Side-chain choices for a minibinder against a Pseudomonas cupin

A tyrosine on a beta strand is the landmark of this site on the target, a cupin domain-containing protein from Pseudomonas. Around it lie a short helix and loops carrying two prolines. The binder was a helical miniprotein of 67 residues.

Target sequence: MFPLKLDHDFGELTSYGCVSNLGAALVAGSPEASGKAIFGSPGDPVFVGLFGCTTGKFRVTYPYSEHGTVLRGQATLTDEASGQKVSYGPGDSWFVEAGKVVLWEIDTATFVKQYLAITAVD

Starting binder sequence: RRFNTMENMARLAEVFEPSEKEARDEAAAELQALVARFESGEISSAEAEREFEAMLERLREEKRRNQ

Predicted starting complex, target first:
């Protein structure tokens, strides 16, 4: 069992540099990404991780389905196909289906989410 | 298994010390070039994964030689 509580002390996250290093399309600012694995390895059918990011705006084309929850800060996600735009703060969650294009805006100086990544297997 | 760009960047970042930002960013550029070939259909997911594993091993070897 891997407990993830809102007040969890998750320690230091590994810096990834700018979000463009992750394949995200930079739109505004210089958002710096970071993260940590909680369960699984990259590419596994089930992966659980932490993702940190600083203020900025970037577009993600989802290669997997994601259930995410905000631990710190605030972000605004726009589903670019529908135009649906929702802001999320600590404790708020979303689900994004693989193949969707989402515009991410990190609204606070720092932001941290936990996420579950579901990768389809053939 | 599918080739996962975001989580492979996490694996790549762990090769480098926090002070090695330029080397990390150069390696990230190599990863993005590999991703472009995969997304264009030039290589399969399995080929992309094999090439990425080879990239990681090369970088680990280079780090060992420079110690």

Every gain, loss and unchanged result below was estimated by computation rather than measured, as were the structures.

At the start, the binder's first helix lay across target Tyr16, Asn21, Leu22 and Pro42, while its second helix hydrogen-bonded to target Ser15 and Asn21. Each variant was made from the parent sequence, meaning the best binder up to that point, and compared with it.

E7W with Q32N left predicted affinity about the same. In the first helix, binder Glu7 had touched target Pro42 and Phe47 and hydrogen-bonded to the Gly43 backbone. Tryptophan gave up that bond and lay against Pro42, Gly43 and Tyr64. In the second helix, Asn32 bonded to the backbone of target Ser20 as well as Asn21. Gains and losses may have cancelled, and neither substitution was kept.

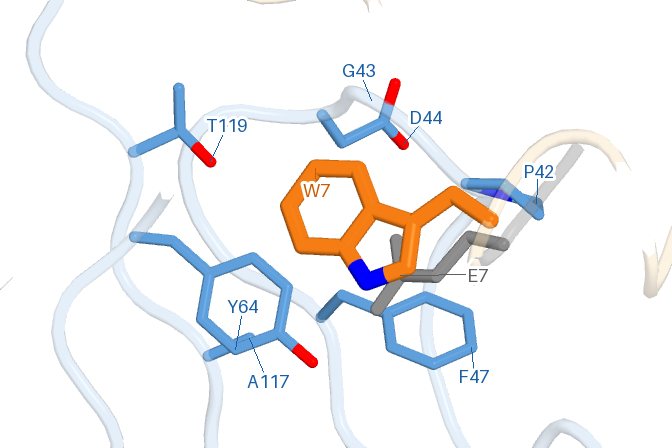
E7W near target Pro42, Gly43, Phe47 and Tyr64, with the old side chain gray, the new one orange and target residues blue. Dashes in these pictures mark polar contacts in a single prediction; the description keeps to bonds found in a majority of the models.

T5L and A10I together were predicted to boost binding. In the first helix, Thr5 had only grazed target Leu22 and Gly23, whereas leucine settled against both. Ile10 kept alanine's contact with target Tyr16 and also reached Pro42. The larger aliphatic groups probably buried more nonpolar surface, although neighbouring contacts shifted too, and this variant could not apportion the credit. Both were carried forward.

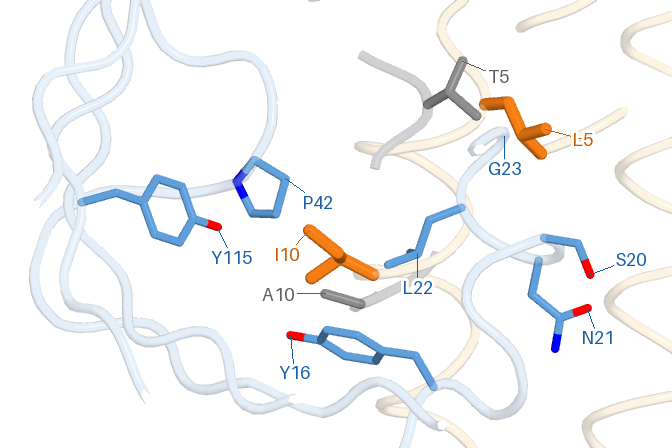
T5L and A10I beside target Tyr16, Leu22, Gly23 and Pro42.

D25M underperformed badly in silico and was dropped. Asp25, in the binder's second helix, had hydrogen-bonded to target Asn21, and with methionine there the binder could not be placed reliably. A thioether is a poor replacement for a carboxylate as an amide's partner, so losing that bond is the likely explanation.

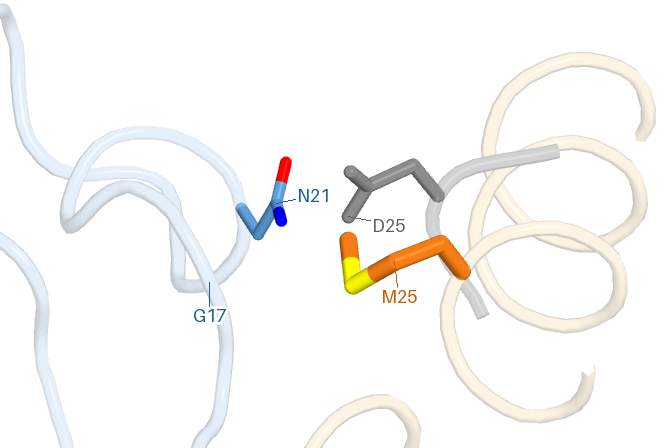
D25M next to target Gly17 and Asn21.

With M9F, the modelled interaction got stronger. In the parent sequence, Met9 of the first helix touched only target Asn21 and Leu22; phenylalanine held both and added Tyr16. Its broad, rigid ring seems suited to spanning the space between the target's strand and short helix. Phe9 was retained.

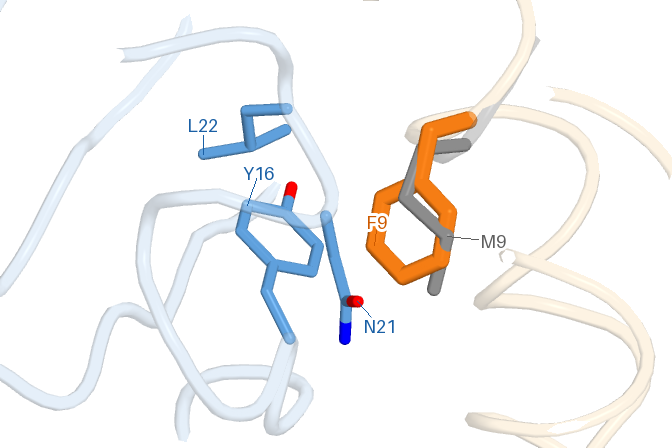
M9F among target Tyr16, Asn21 and Leu22.

Combining R2A, F9M and R24Q sharply decreased predicted affinity, and no dependable bound arrangement emerged. Binder Arg2 had no lasting contact, but Arg24 had rested on target Tyr16 and bonded to both the side chain and backbone of Ser15. Since methionine at position 9 had allowed a defined complex before, the shorter, uncharged Gln24 is a reasonable suspect, though it was not tested alone. All three were discarded.

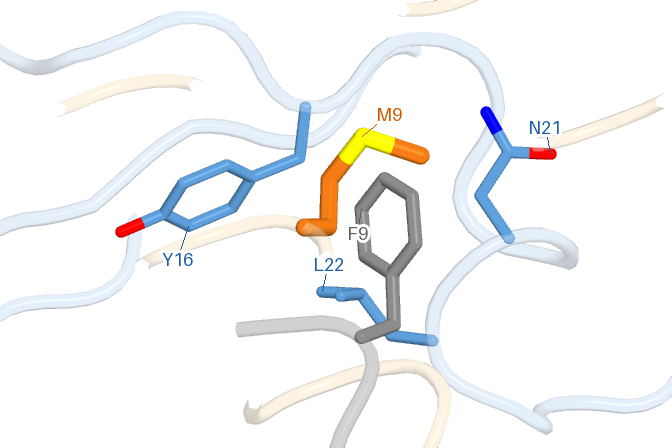
F9M with target Tyr16, Asn21 and Leu22.

The reversion I10A was inferior by the score. Alanine still touched target Tyr16 and Pro42 but fell short of Leu22, which binder Ile10 reached in this parent sequence. Binder Arg24 also lost its bond to the target Ser15 backbone, and new backbone bonds from binder Glu7 and Gln32 evidently did not compensate. Isoleucine thus contributed in its own right, presumably by filling space, and it stayed.

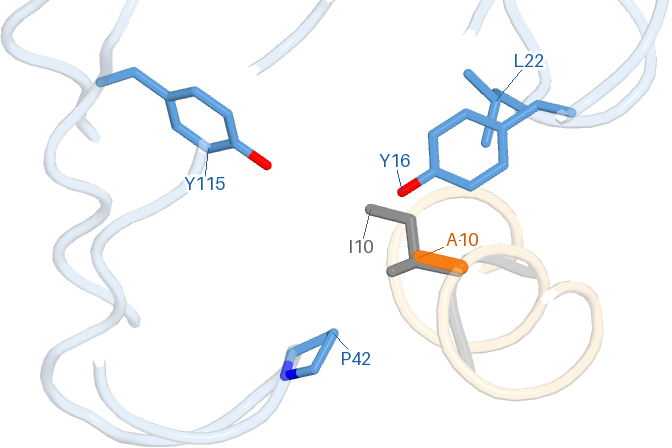
I10A facing target Tyr16, Leu22, Pro42 and Tyr115.

A variant carrying R2T, M6K and D25T was predicted to diminish binding greatly, and was set aside without a credible docked structure. Binder Met6 had nestled against target Leu22, Pro63 and Tyr64, a largely nonpolar patch where lysine's charge could be costly to bury. Threonine may also have broken the bond from binder position 25 to target Asn21. Either could account for the loss.

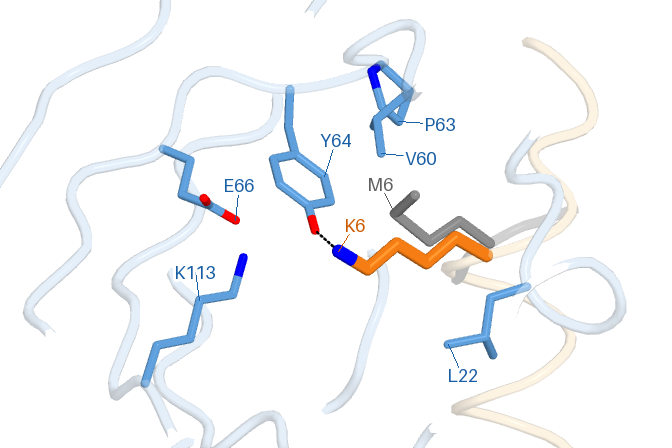
M6K near target Leu22, Val60, Pro63 and Tyr64.

N4M, F9V and I10Y made the modelled interaction far weaker, leaving the binder's position uncertain. Binder Asn4, in the opening loop, had touched target Pro63, while Phe9 and Ile10 shared target Tyr16 and Leu22. Valine may have been too small and tyrosine too bulky, but their effects could not be separated. None was adopted.

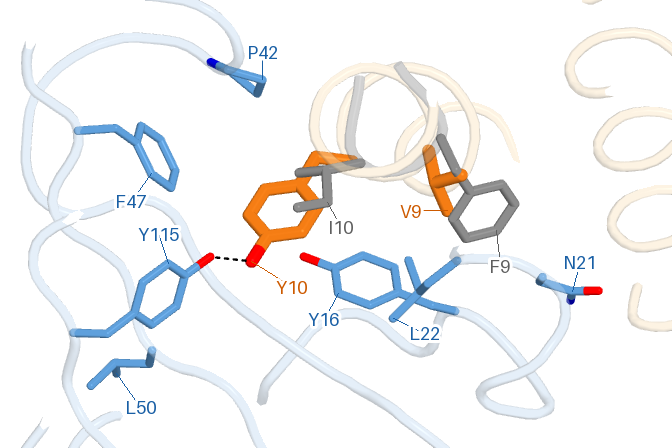
I10Y and F9V around target Tyr16, Asn21, Leu22 and Pro42.

R2K made no appreciable difference to the score. Neither basic side chain engaged the target consistently from this loop position, and arginine remained.

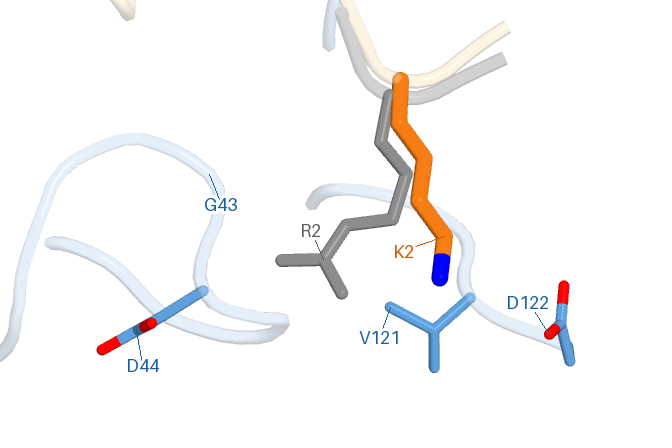
R2K with target Gly43, Asp44, Val121 and Asp122.

K21A outperformed the parent sequence in silico and was kept. Neither lysine nor alanine at this position in the binder's second helix had a persistent target contact, so the contacts do not explain the gain. Alanine favors helices and might have steadied the stretch leading to binder Arg24 and Asp25.

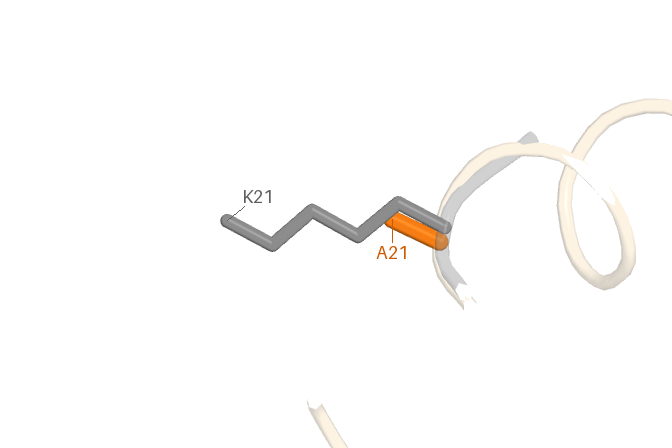
K21A on the binder, with no target residue close enough to draw.

Predicted affinity fell steeply with M6P and R24F, which yielded no trustworthy complex and were rejected. Binder Met6 had covered target Pro63 and Tyr64; proline has less reach and can distort a helix. Phenylalanine at position 24 might still meet target Tyr16, but its ring cannot reproduce arginine's hydrogen bonds to Ser15. Both substitutions were plausible causes.

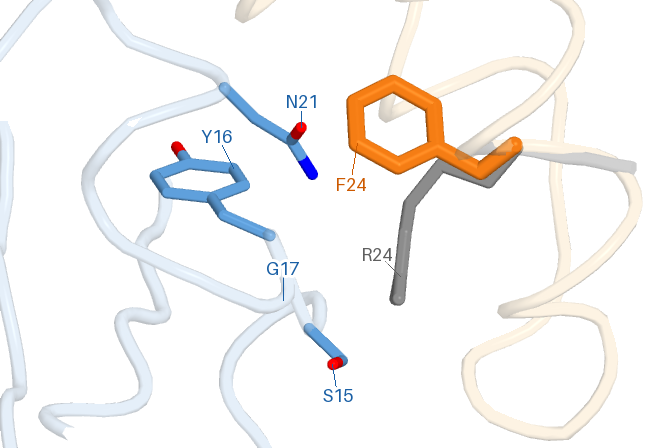
R24F, with the variant laid onto the earlier design's pose, near target Ser15, Tyr16, Gly17 and Asn21.

E7D was superior by the score and entered the parent sequence. Both acids touched target Pro42, Gly43 and Tyr64, so no new partner accounts for the improvement. Aspartate carries the same charge on a shorter side chain, which perhaps fitted against these loops with less flexibility to lose.

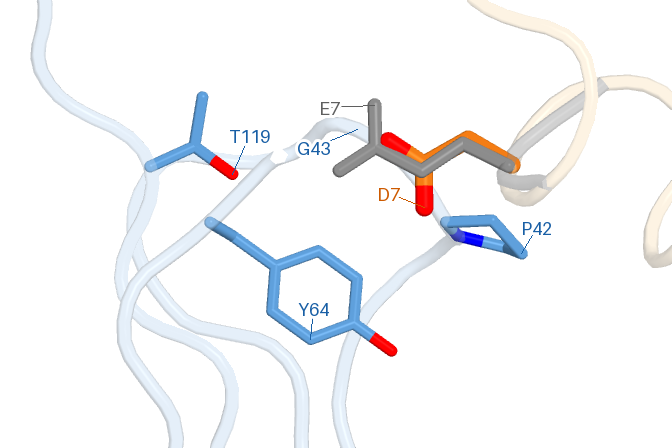
E7D beside target Pro42, Gly43, Tyr64 and Thr119.

Pairing E26A with M55F left the modelled interaction essentially unchanged. These positions, in the binder's second and third helices, had no regular target partners before or after, and the pair was not taken forward.

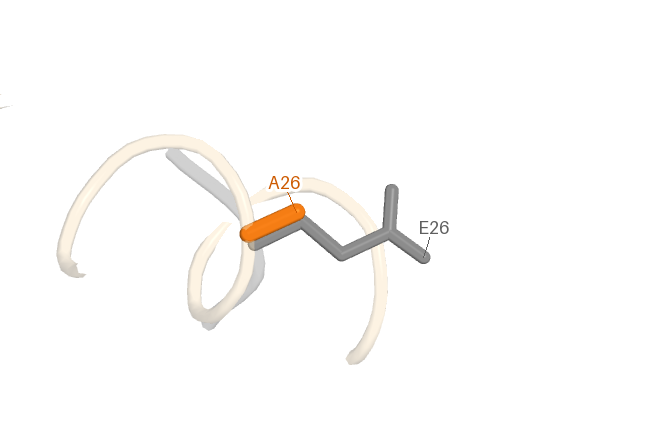
E26A, with no target residue within drawing range.

F9L was predicted to diminish binding. Leucine met the same target residues as phenylalanine, namely Tyr16, Asn21 and Leu22. However, binder Ile10 lost target Leu22 and binder Arg24 lost its bond to the Ser15 backbone, while binder Met6 and Asp7 picked up contacts. The flat ring probably supported a better overall fit than the branched side chain, and Phe9 stayed.

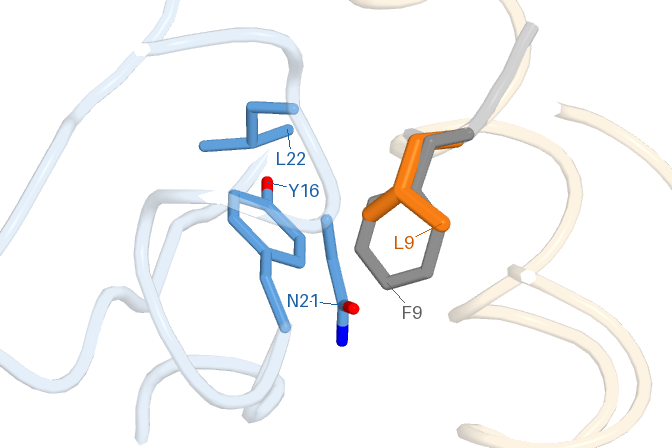
F9L against target Tyr16, Asn21 and Leu22.

M55F alone performed on a par with the parent sequence in silico. This third-helix position again stayed out of the interface, and methionine was retained.

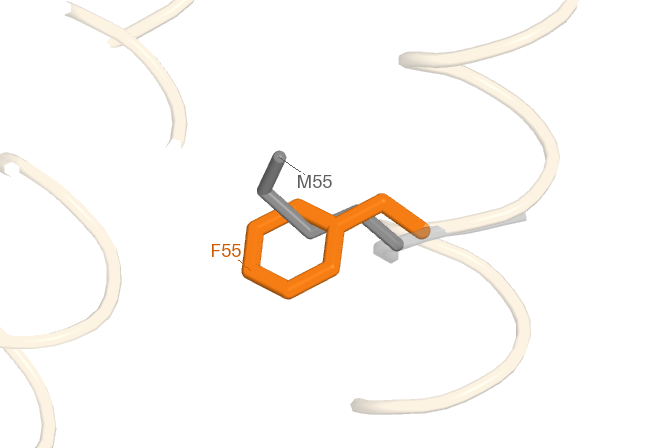
M55F, with no target residue near enough to show.

With N8S, A33R and S45N, predicted affinity increased, and all three were kept. They sat in the binder's first, second and third helices respectively, and none held a stable target contact in either form. An indirect effect on the fold or overall charge is possible, but the contacts offer no explanation and no single substitution can be credited.

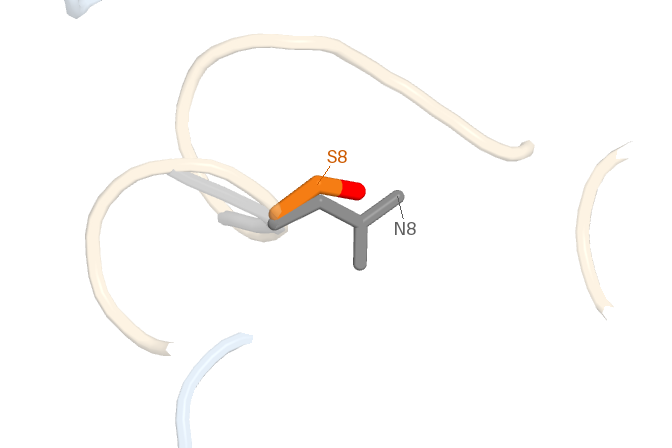
N8S on the binder, without any target residue close enough to include.

That variant was the best overall, far superior to the starting design by the score. It carried T5L, E7D, N8S, M9F, A10I, K21A, A33R and S45N. Its confidently modelled interface also included hydrogen bonds from binder Arg1 to the target Gly43 backbone, from binder Glu14 to target Thr14, and from binder Gln32 to the target Ser20 backbone.

Final binder sequence: RRFNLMDSFIRLAEVFEPSEAEARDEAAAELQRLVARFESGEISNAEAEREFEAMLERLREEKRRNQ

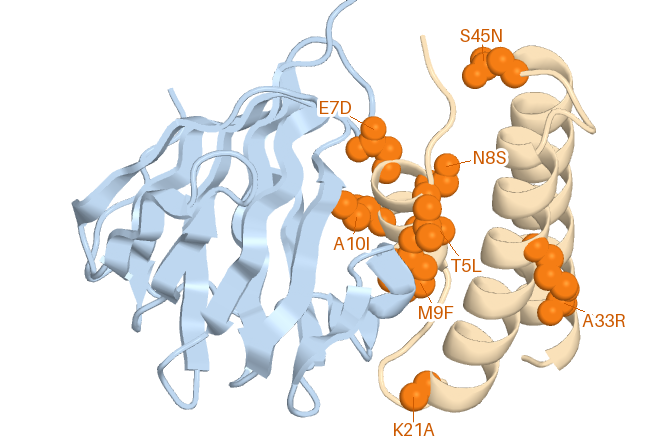
The whole final complex, with the target pale blue, the binder pale orange and side chains that differ from the start as orange spheres.

For this target, the predictions favor a nonpolar face on the binder's first helix, bordered by hydrogen bonds from the second. At the centre, they prefer phenylalanine over methionine or leucine at position 9 and isoleucine over alanine at position 10, together covering target Tyr16, Asn21, Leu22 and Pro42. Alongside, the best model places binder Leu5 on target Leu22 and Gly23, binder Met6 on target Pro63 and Tyr64, and the short acid Asp7 by target Pro42 and Gly43.

On the second helix, the predictions favor keeping Arg24 for target Ser15 and Tyr16, and Asp25 for target Asn21, with alanine at binder position 21 outside the contact surface. They argue against shrinking positions 9 or 10 and against trading the Asp25 hydrogen bond for a nonpolar side chain. Lysine or proline at position 6, tyrosine at position 10 and replacement of Arg24 also look risky, although each was seen only alongside other substitutions.